The target was shikimate dehydrogenase (NADP(+)) from Candidatus Pelagibacteraceae.

Target sequence: MKKFLVIGNPISHSLSPLIHNYWMKKYKFLDCSYDKKKVEKKDLINIVNQVRKGEISGVNITVPFKKEIIELLDQVKGSAELAQSVNTLVKEGNKVCGYNTDIEGFRDSLNDDYVEFNDKKIFILGAGGVAPSILEAFVNTANKIYISNRTIKKAKELKQVGDLSLDLLNKNENIIQVIDWGKMPEICDIVVNTTSVGLKKDENLTLDFSEYEKRKEVLFYDLIYNPKETNFLKDARLRGNKTMNGKMMFLYQAMYSFQKWTGVTPEIDDKTIKLLDNA

Starting minibinder, 71 residues: MDEEIREEIYELFREFLELRYDPKDNRKKDRKIEEKLKRYREMLKNSDDPEDKKLLKKIERVLKIFERRRR

Predicted starting complex, target first:
């Protein structure tokens, strides 16, 4: 039996097992299982070694270990090299390699809904573990990127991640700008919530978006997908803005992990969507 | 240094970045980029031109990423 895991702390809310086990059955990977496992930092090396030995066939990494796992890996590849964030472990020969499917998942969610993001102004809220993936999705093409986080040091560290890519493109270092929490930049085309604020219905961001009233062209994107409409998105909808939640990003990132492990690209069909919607 | 050569080096940097976002495995294209950057590193390594020195540092940063891959 091939064993797959998603690991994190907390982990009980993860819907990755639901989606991956559905795809494993549909595509005839019948001697496979995908489970969730709550872990502590001290457990990470054992899991990496089990992947190296072939006892675990693949692992997804979530909060809070996406950056921390990197020092335990043999290699970090692809977009994970730039973002310094790993959500997928793959055994390649005798090595354990880390990948990031969050960047591609996010970009595909925008493309699937025909969102134009080239030469746009982007406002990123938060500087946690997924924020580097959101930043890297925009960095090559954005006109301007604003970053705001309650802890300004983390926002500055996130800027440094994106500045490498800008430096290689010989672009102006001012494309990425850190904004103090509570302050607003110029009107942006896309506002992305990467924080966990909104997972509970009594949670609200303390930011004034009143200048966005009736701006139908502005997209408010919350990476949270449960609840389907956070207070951040509800307020945006009532102002007349476009909204997206993190549902499709979640499905696309899972799709790319599945592809890396199995070589099969699963279809995100109506049943897949209903499974996620009904969970 | 010739402006055309400088532009070619920045084109290699753009391709490097784009391939990081590509979900496909692009080892062959990465190898070609690495080989070309190594040649430009040799061309620039003894230059006193400040712009060439800045460019050399960028080349070395990318080449270190490729070296970490082979560990």
């Amino acid at each position: 039996m091939k064993k797959f895991l998603v690991i994190g702390n907390p982990i009980s809310h993860s819907l990755s097992p639901l989606i991956h086990n559905y795809w494993m059955k549909k595509y005839k990977f019948l001697d496979c299982s995908y489970d969730k496992k709550k872990v502590e930092k001290k457990d990470l090396i054992n899991i990496v070694n089990q992947v190296r030995k072939g006892e675990i066939s693949g692992v997804n990494i979530t909060v809070p270990f996406k950056k921390e796992i990197i020092e335990l890996l043999d290699q970090v590849k692809g977009s994970a090299e730039l973002a310094q964030s790993v959500n997928t472990l793959v055994k390649e020969g005798n090595k354990v390699c880390g990948y990031n499917t969050d960047i591609e998942g996010f970009r595909d969610s925008l493309n699937d809904d025909y969102v134009e993001f080239n030469d746009k102004k982007i406002f990123i809220l938060g500087a946690g573990g997924v924020a580097p993936s959101i930043l890297e999705a925009f960095v090559n093409t954005a006109n301007k990127i604003y970053i705001s986080n309650r802890t300004i040091k983390k926002a500055k560290e996130l800027k440094q991640v994106g500045d490498l890519s800008l430096d290689l493109l010989n672009k102006n270092e001012n494309i990425i700008q850190v904004i103090d929490w509570g302050k607003m930049p110029e009107i942006c085309d896309i506002v992305v919530n990467t924080t966990s604020v909104g997972l509970k219905k009594d949670e609200n961001l303390t930011l004034d978006f009143s200048e966005y009233e009736k701006r139908k062209e502005v997209l408010f994107y919350d990476l949270i997908y449960n609840p389907k409409e956070t207070n951040f998105l509800k307020d945006a909808r009532l102002r007349g803005n476009k909204t997206m939640n993190g549902k499709m990003m979640f499905l696309y990132q899972a799709m790319y992990s599945f592809q890396k492990w199995t070589g099969v690209t699963p279809e995100i069909d109506d049943k897949t969507i209903k499974l996620l919607d009904n969970a | 240094m010739d402006e055309e050569i400088r532009e070619e080096i920045y084109e290699l940097f753009r391709e490097f970045l784009e391939l990081r976002y590509d979900p496909k495995d692009n080892r062959k294209k990465d190898r070609k980029i690495e080989e070309k950057l190594k040649r430009y590193r040799e061309m620039l390594k003894n230059s006193d031109d400040p712009e060439d020195k800045k460019l050399l540092k960028k080349i070395e940063r990318v080449l270190k990423i490729f070296e970490r891959r082979r560990r």

All structures and all effects of sequence changes described here were predicted by computation, not measured.

## Mutant 1: E18D

After E18D, the binder was predicted to match the starting design in affinity. Position 18, in helix 1, had no lasting contact with the target as either glutamate or the shorter aspartate. Elsewhere, binder I65 stopped packing against target E81, at no evident cost. The starting sequence remained the working design.

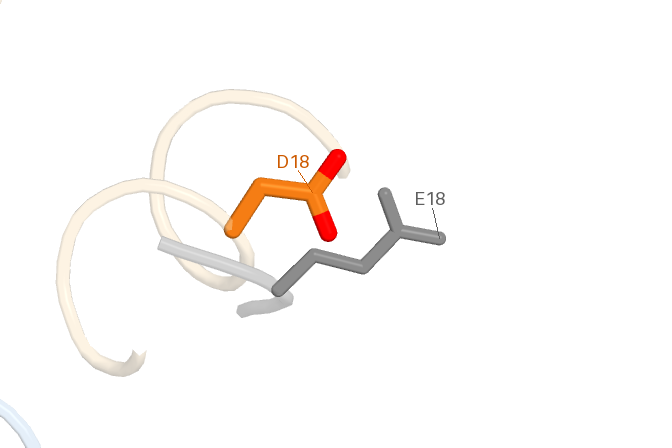
E18D, with the old side chain in gray and the new one in orange; target residues, blue in close-ups, are too distant to appear here. Here and below, any dashes link polar atoms that lie close in one sampled model; only those that persist from model to model count as bonds in the text.

## Mutant 2: R61H

R61H was likely a wash. In helix 3, binder R61 had rested against target L164 and formed a salt bridge with target D167, and histidine kept only the packing. The salt bridges from binder K58 to target D167 and from binder R69 to target E81 also disappeared, which suggested that these charge pairs added little. The edit was not kept.

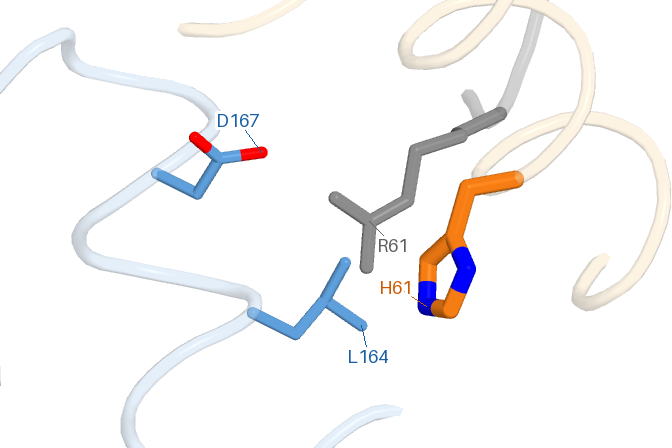
R61H beside target L164 and D167.

## Mutant 3: R20Y

The R20Y edit was predicted to compromise affinity for the target. Binder R20, in helix 1, had lain against target G78, E81 and L82, with a salt bridge to E81 and a backbone-to-backbone hydrogen bond to target S79. The mutant could not be placed reliably on the target, so its contacts were unknown. A rigid ring may have been too bulky for a spot that accommodated a flexible chain. The working design kept R20.

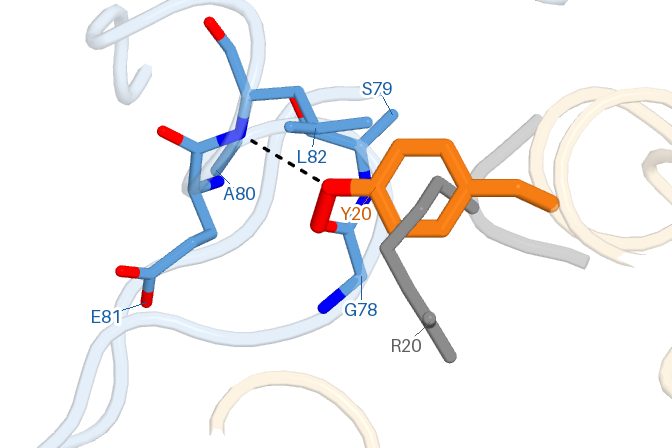
R20Y with the target stretch from G78 to L82.

## Mutant 4: Y21F

With Y21F, computed affinity stayed level with the working design. Binder Y21, in helix 1, had packed against target S79, L82 and I103 and hydrogen-bonded to the side chain and backbone of target E136. Phenylalanine, which lacks the hydroxyl, preserved the packing and gave up the hydrogen bonds, so those bonds appeared dispensable. The edit was not carried forward.

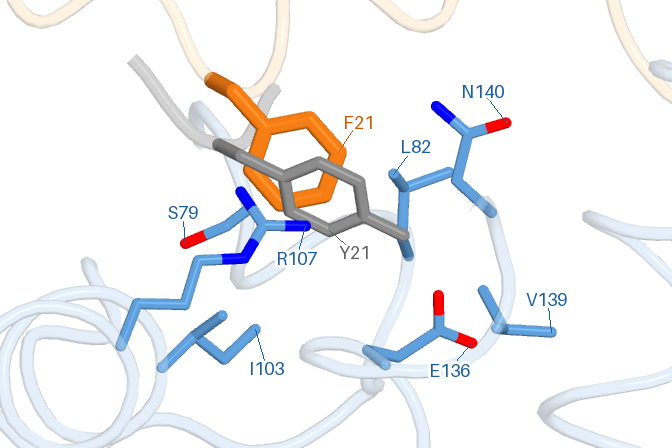
Y21F among target residues including S79, L82, I103 and E136.

## Mutant 5: F16V+E18R

F16V+E18R was likely a setback. In helix 1, binder F16 had leaned on target L168, while binder E18 had no consistent partner. The mutant's placement was too uncertain to yield contacts. Valine may have been too short to cover the leucine, or the charge reversal may have been unfavorable, but the effects could not be separated. Both edits were dropped.

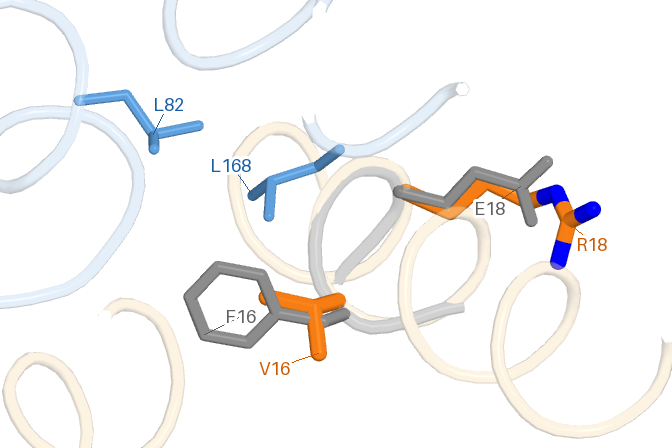
F16V+E18R laid onto the earlier design's pose, near target L82 and L168.

## Mutant 6: Y21N

The Y21N edit was expected to spare affinity for the target. The tyrosine's packing and its hydrogen bonds to target E136 gave way to an asparagine that only grazed target S79, E104, R107 and N140. Binder D25 came near the like-charged target E92, and binder R69 lost its salt bridge to target E81. Even the ring at position 21 thus seemed to contribute little on balance. The working design was unchanged.

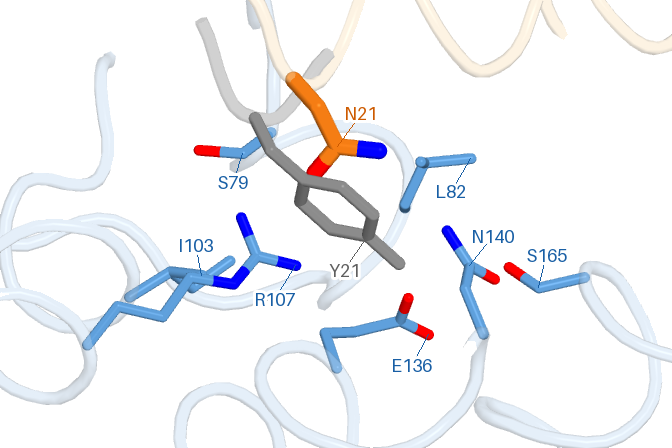
Y21N with nearby target residues including S79, R107, E136 and N140.

## Mutant 7: R69A+R70N

After R69A+R70N, the binder showed a predicted gain in affinity over the working design. At the end of helix 3, A69 kept the backbone hydrogen bond to target Q75 but lost the arginine's salt bridge to target E81. Binder N70 brushed target Q75 and K95, whereas R70 had had no stable contact.

Other contacts rearranged. Binder R68 took up a salt bridge with target E81 while binder R20 lost its own, and binder R61 gained packing against target L168 and a hydrogen bond to the backbone of target L164. Binder R27 no longer sat near the like-charged target K77, and binder K58 lost its hydrogen bond to target N170. Thinning the run of arginines may have let helix 3 settle better, though neither edit could be credited alone. Both entered the working design.

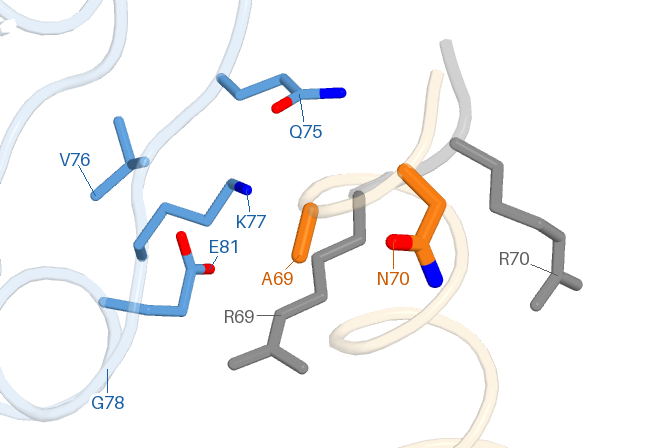
R69A+R70N beside target Q75, V76, K77, G78 and E81.

## Mutant 8: F13R+R71W

F13R+R71W was likely a severe setback. Binder F13, in helix 1, had packed against target L168. The terminal binder R71 had hydrogen-bonded to the backbone of target D74 and, through its own backbone, to target Q75 and K95. No trustworthy binding arrangement emerged for the mutant. Putting a charge against a leucine was a plausible cause, but the bulky tryptophan could also have disturbed the polar contacts of the tail. Neither edit was kept.

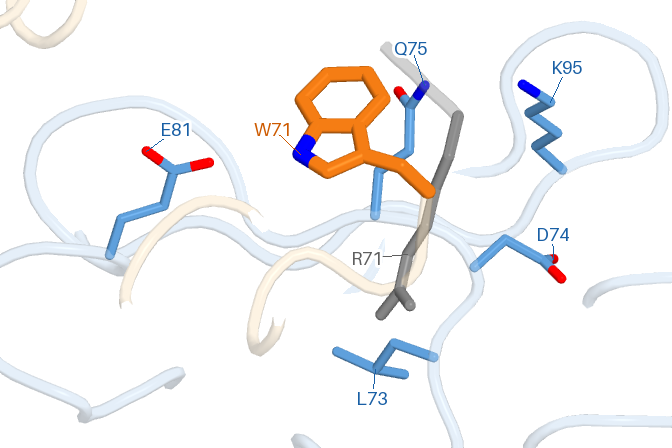
R71W near target L73, D74, Q75, E81 and K95.

## Mutant 9: F66Y

The F66Y edit left modelled affinity about where it was. Neither ring at this helix 3 position made a persistent contact with the target, so the added hydroxyl apparently had nothing to gain or disrupt at the interface. The working design retained F66.

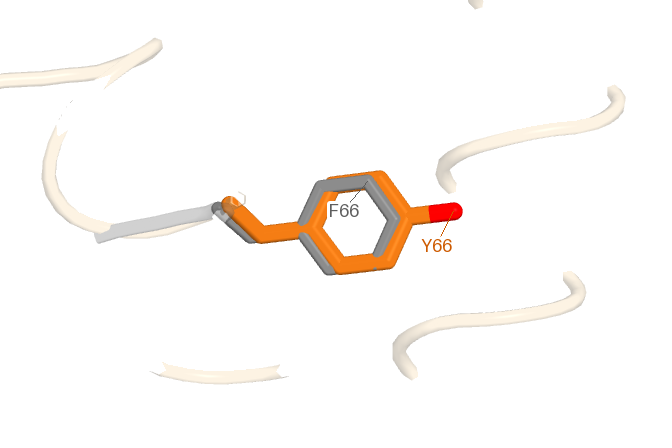
F66Y, with no target residue close enough to be drawn.

## Mutant 10: R20Q

After R20Q, the binder was predicted to bind more tightly than the working design. Binder R20, already without its salt bridge, had packed against target G78 and L82 and shared a backbone hydrogen bond with target S79. Glutamine lost that bond but nestled against G78, S79 and L82 alike.

Binder F16 and I65 now reached target L82, and binder R68 hydrogen-bonded to the backbone of target I70, while binder A69 lost its bond to target Q75. Taken with R20Y, this suggested that a slim, shorter side chain let the helices close in around target L82. Q20 was carried forward.

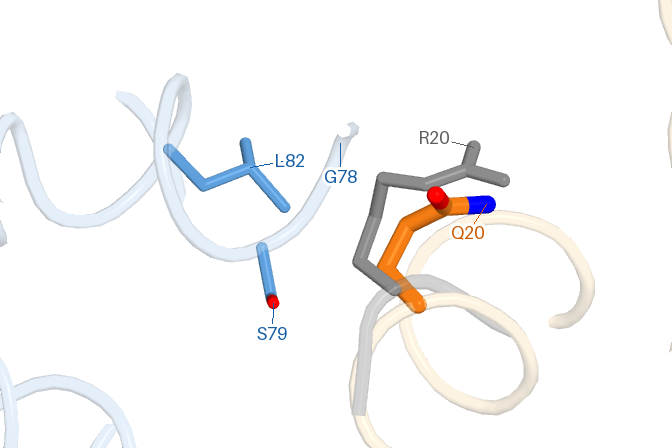
R20Q against target G78, S79 and L82.

## Mutant 11: L17N

L17N was likely a step backward. Binder L17, in helix 1, had sat among target L82, N140, L168 and L169. Asparagine hydrogen-bonded to N140, but of the leucines it touched only L169. Binder Y10 and R61 also came away from target L168, and binder F16 from target L82. The new hydrogen bond apparently could not make up for the loss of a nonpolar side chain spanning the leucine patch. L17 stayed.

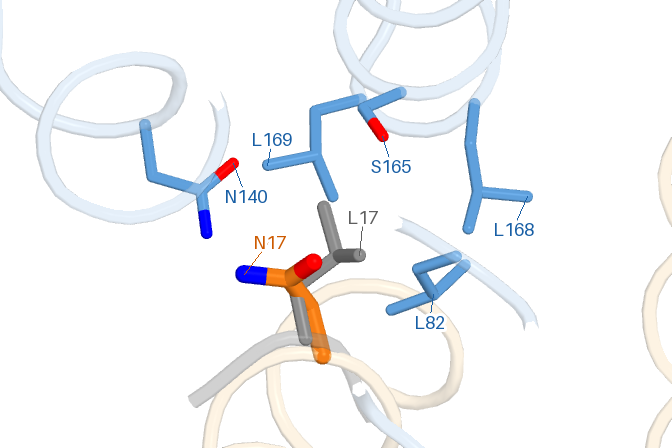
L17N among target L82, N140, S165, L168 and L169.

## Mutant 12: K58L

The K58L edit boosted predicted affinity for the target. Binder K58, in helix 3, had engaged target D167 through packing, a salt bridge and a hydrogen bond to its backbone. Leucine shed the polar interactions and packed against both D167 and target L168. Extra nonpolar cover for L168 was probably worth more than a salt bridge competing with water.

Elsewhere, binder R68 added packing against target E81, and binder R27 paired with target E92 while nearing the like-charged target K77. Binder R61 lost its contact with target L168 and its hydrogen bond to target L164, and the backbone of binder R71 let go of target Q75. L58 joined the working design.

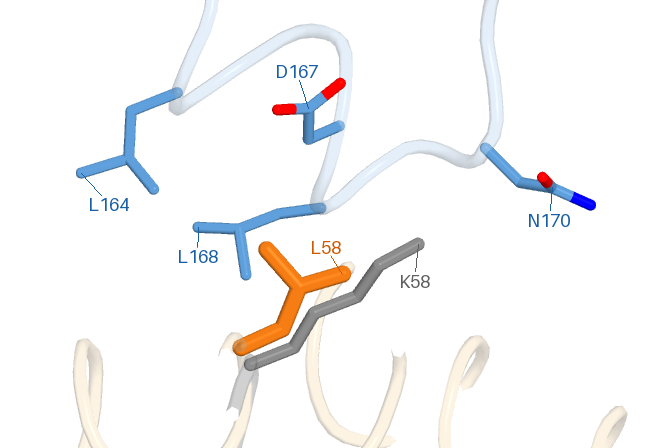
K58L beside target L164, D167, L168 and N170.

## Mutant 13: F13Y+Y21L

After F13Y+Y21L, the binder showed a large loss in computed affinity relative to the working design. Binder F13 had rested on target L168, and binder Y21 had contacted target S79, I103 and E136, with a hydrogen bond to the last. The mutant's position on the target could not be established.

Position 21 had tolerated phenylalanine and asparagine, whereas both mutants that altered F13 fared very poorly. Suspicion therefore fell on a hydroxyl placed near the leucine patch, although F13Y was never tested alone. Both edits were discarded.

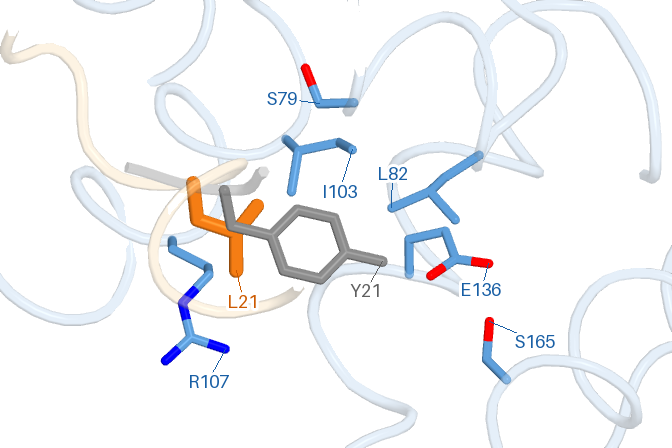
Y21L among target residues including S79, L82, I103 and E136.

## Mutant 14: K24E

K24E likely made no real difference. Neither lysine nor glutamate at this helix 2 position held a contact with the target, which may be why the charge reversal was tolerated. Binder R71 regained its backbone hydrogen bond to target Q75 without evident benefit. The working design kept K24.

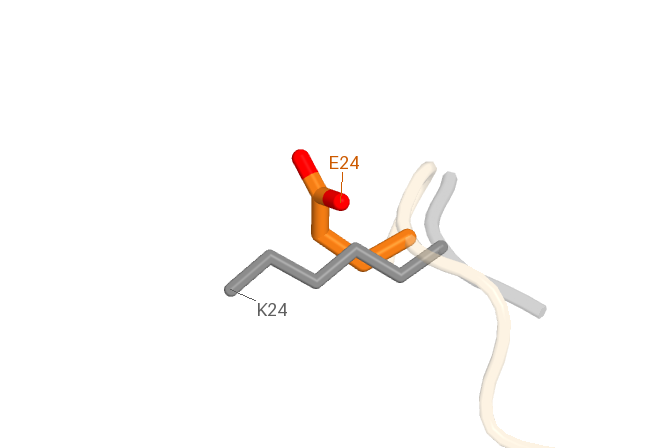
K24E, with no target residue near enough to be shown.

## Mutant 15: Y21R+D22F+D30L

The Y21R+D22F+D30L edits were predicted to raise affinity for the target. Binder R21 left the tyrosine's partners, target S79, I103 and E136, to form a salt bridge with target E104 and lie against target R107 despite their like charge. In the adjoining loop, binder F22 packed against target E104, where D22 had made no lasting contact. Position 30, in helix 2, had no steady partner before or after.

Binder Q20 gained hydrogen bonds to the side chain and backbone of target S79, and the backbone of binder R71 bonded to target Q75. Binder F16 lost touch with target L82 and L168, as did binder P23 with target Y256. The new hold on target E104 may have outweighed these losses, but no edit's share was isolated. All three were kept.

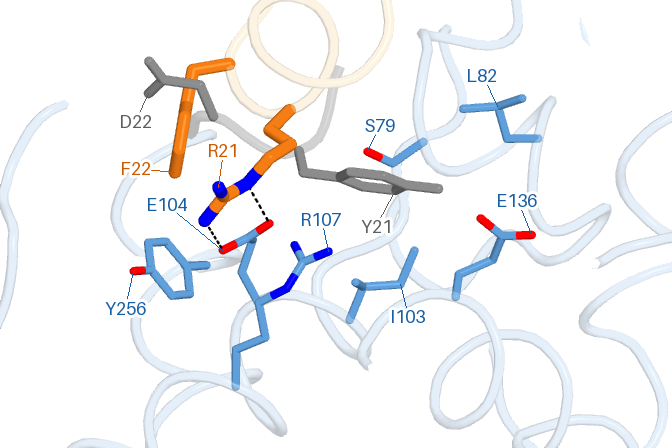
Y21R+D22F with target residues including I103, E104, R107, E136 and Y256.

## The final design

The best design overall carried R20Q+Y21R+D22F+D30L+K58L+R69A+R70N. It was predicted to bind far better than the start, and its interface was modelled with confidence.

Final sequence: MDEEIREEIYELFREFLELQRFPKDNRKKLRKIEEKLKRYREMLKNSDDPEDKKLLKLIERVLKIFERANR

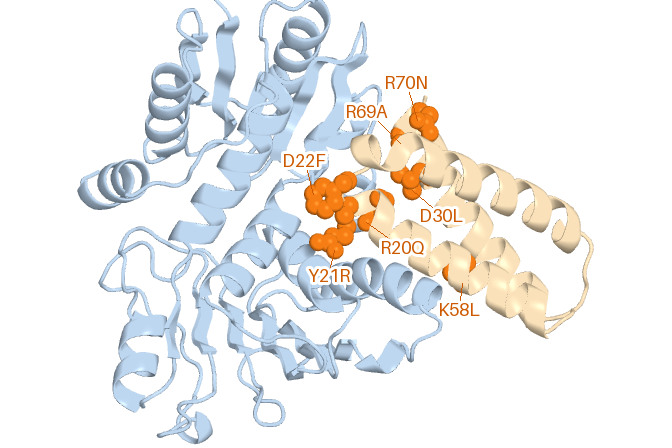
The whole final complex, with the target in pale blue, the binder in pale orange and the side chains that differ from the start as orange spheres.

## What this target wants from a binder

The predictions favored nonpolar cover for the target's leucine patch of L82, L164, L168 and L169. Target L168 was central, surrounded in the final design by binder Y10, F13, L17, L58 and V62, while binder I65 met target L82. Leucine was preferred to asparagine at binder position 17 and to lysine at 58. Phenylalanine looked the safest choice at 13, though that evidence came only from paired edits.

Around the patch, the predictions favored a slim polar side chain at binder position 20, where glutamine fitted against target G78, S79 and L82. Binder R21 and F22 against target E104 were favored as part of a combined change. So was a tail with fewer arginines, in which binder R68 paired with target E81 and the binder's backbone bonded to target Q75, K77 and K95.

The predictions argued against polar or charged replacements at binder positions 17 and probably 13, and against a bulky ring at 20. They gave little reason to preserve salt bridges to target D167 or hydrogen bonds to target E136, and single edits at binder positions with no target contact brought no gain.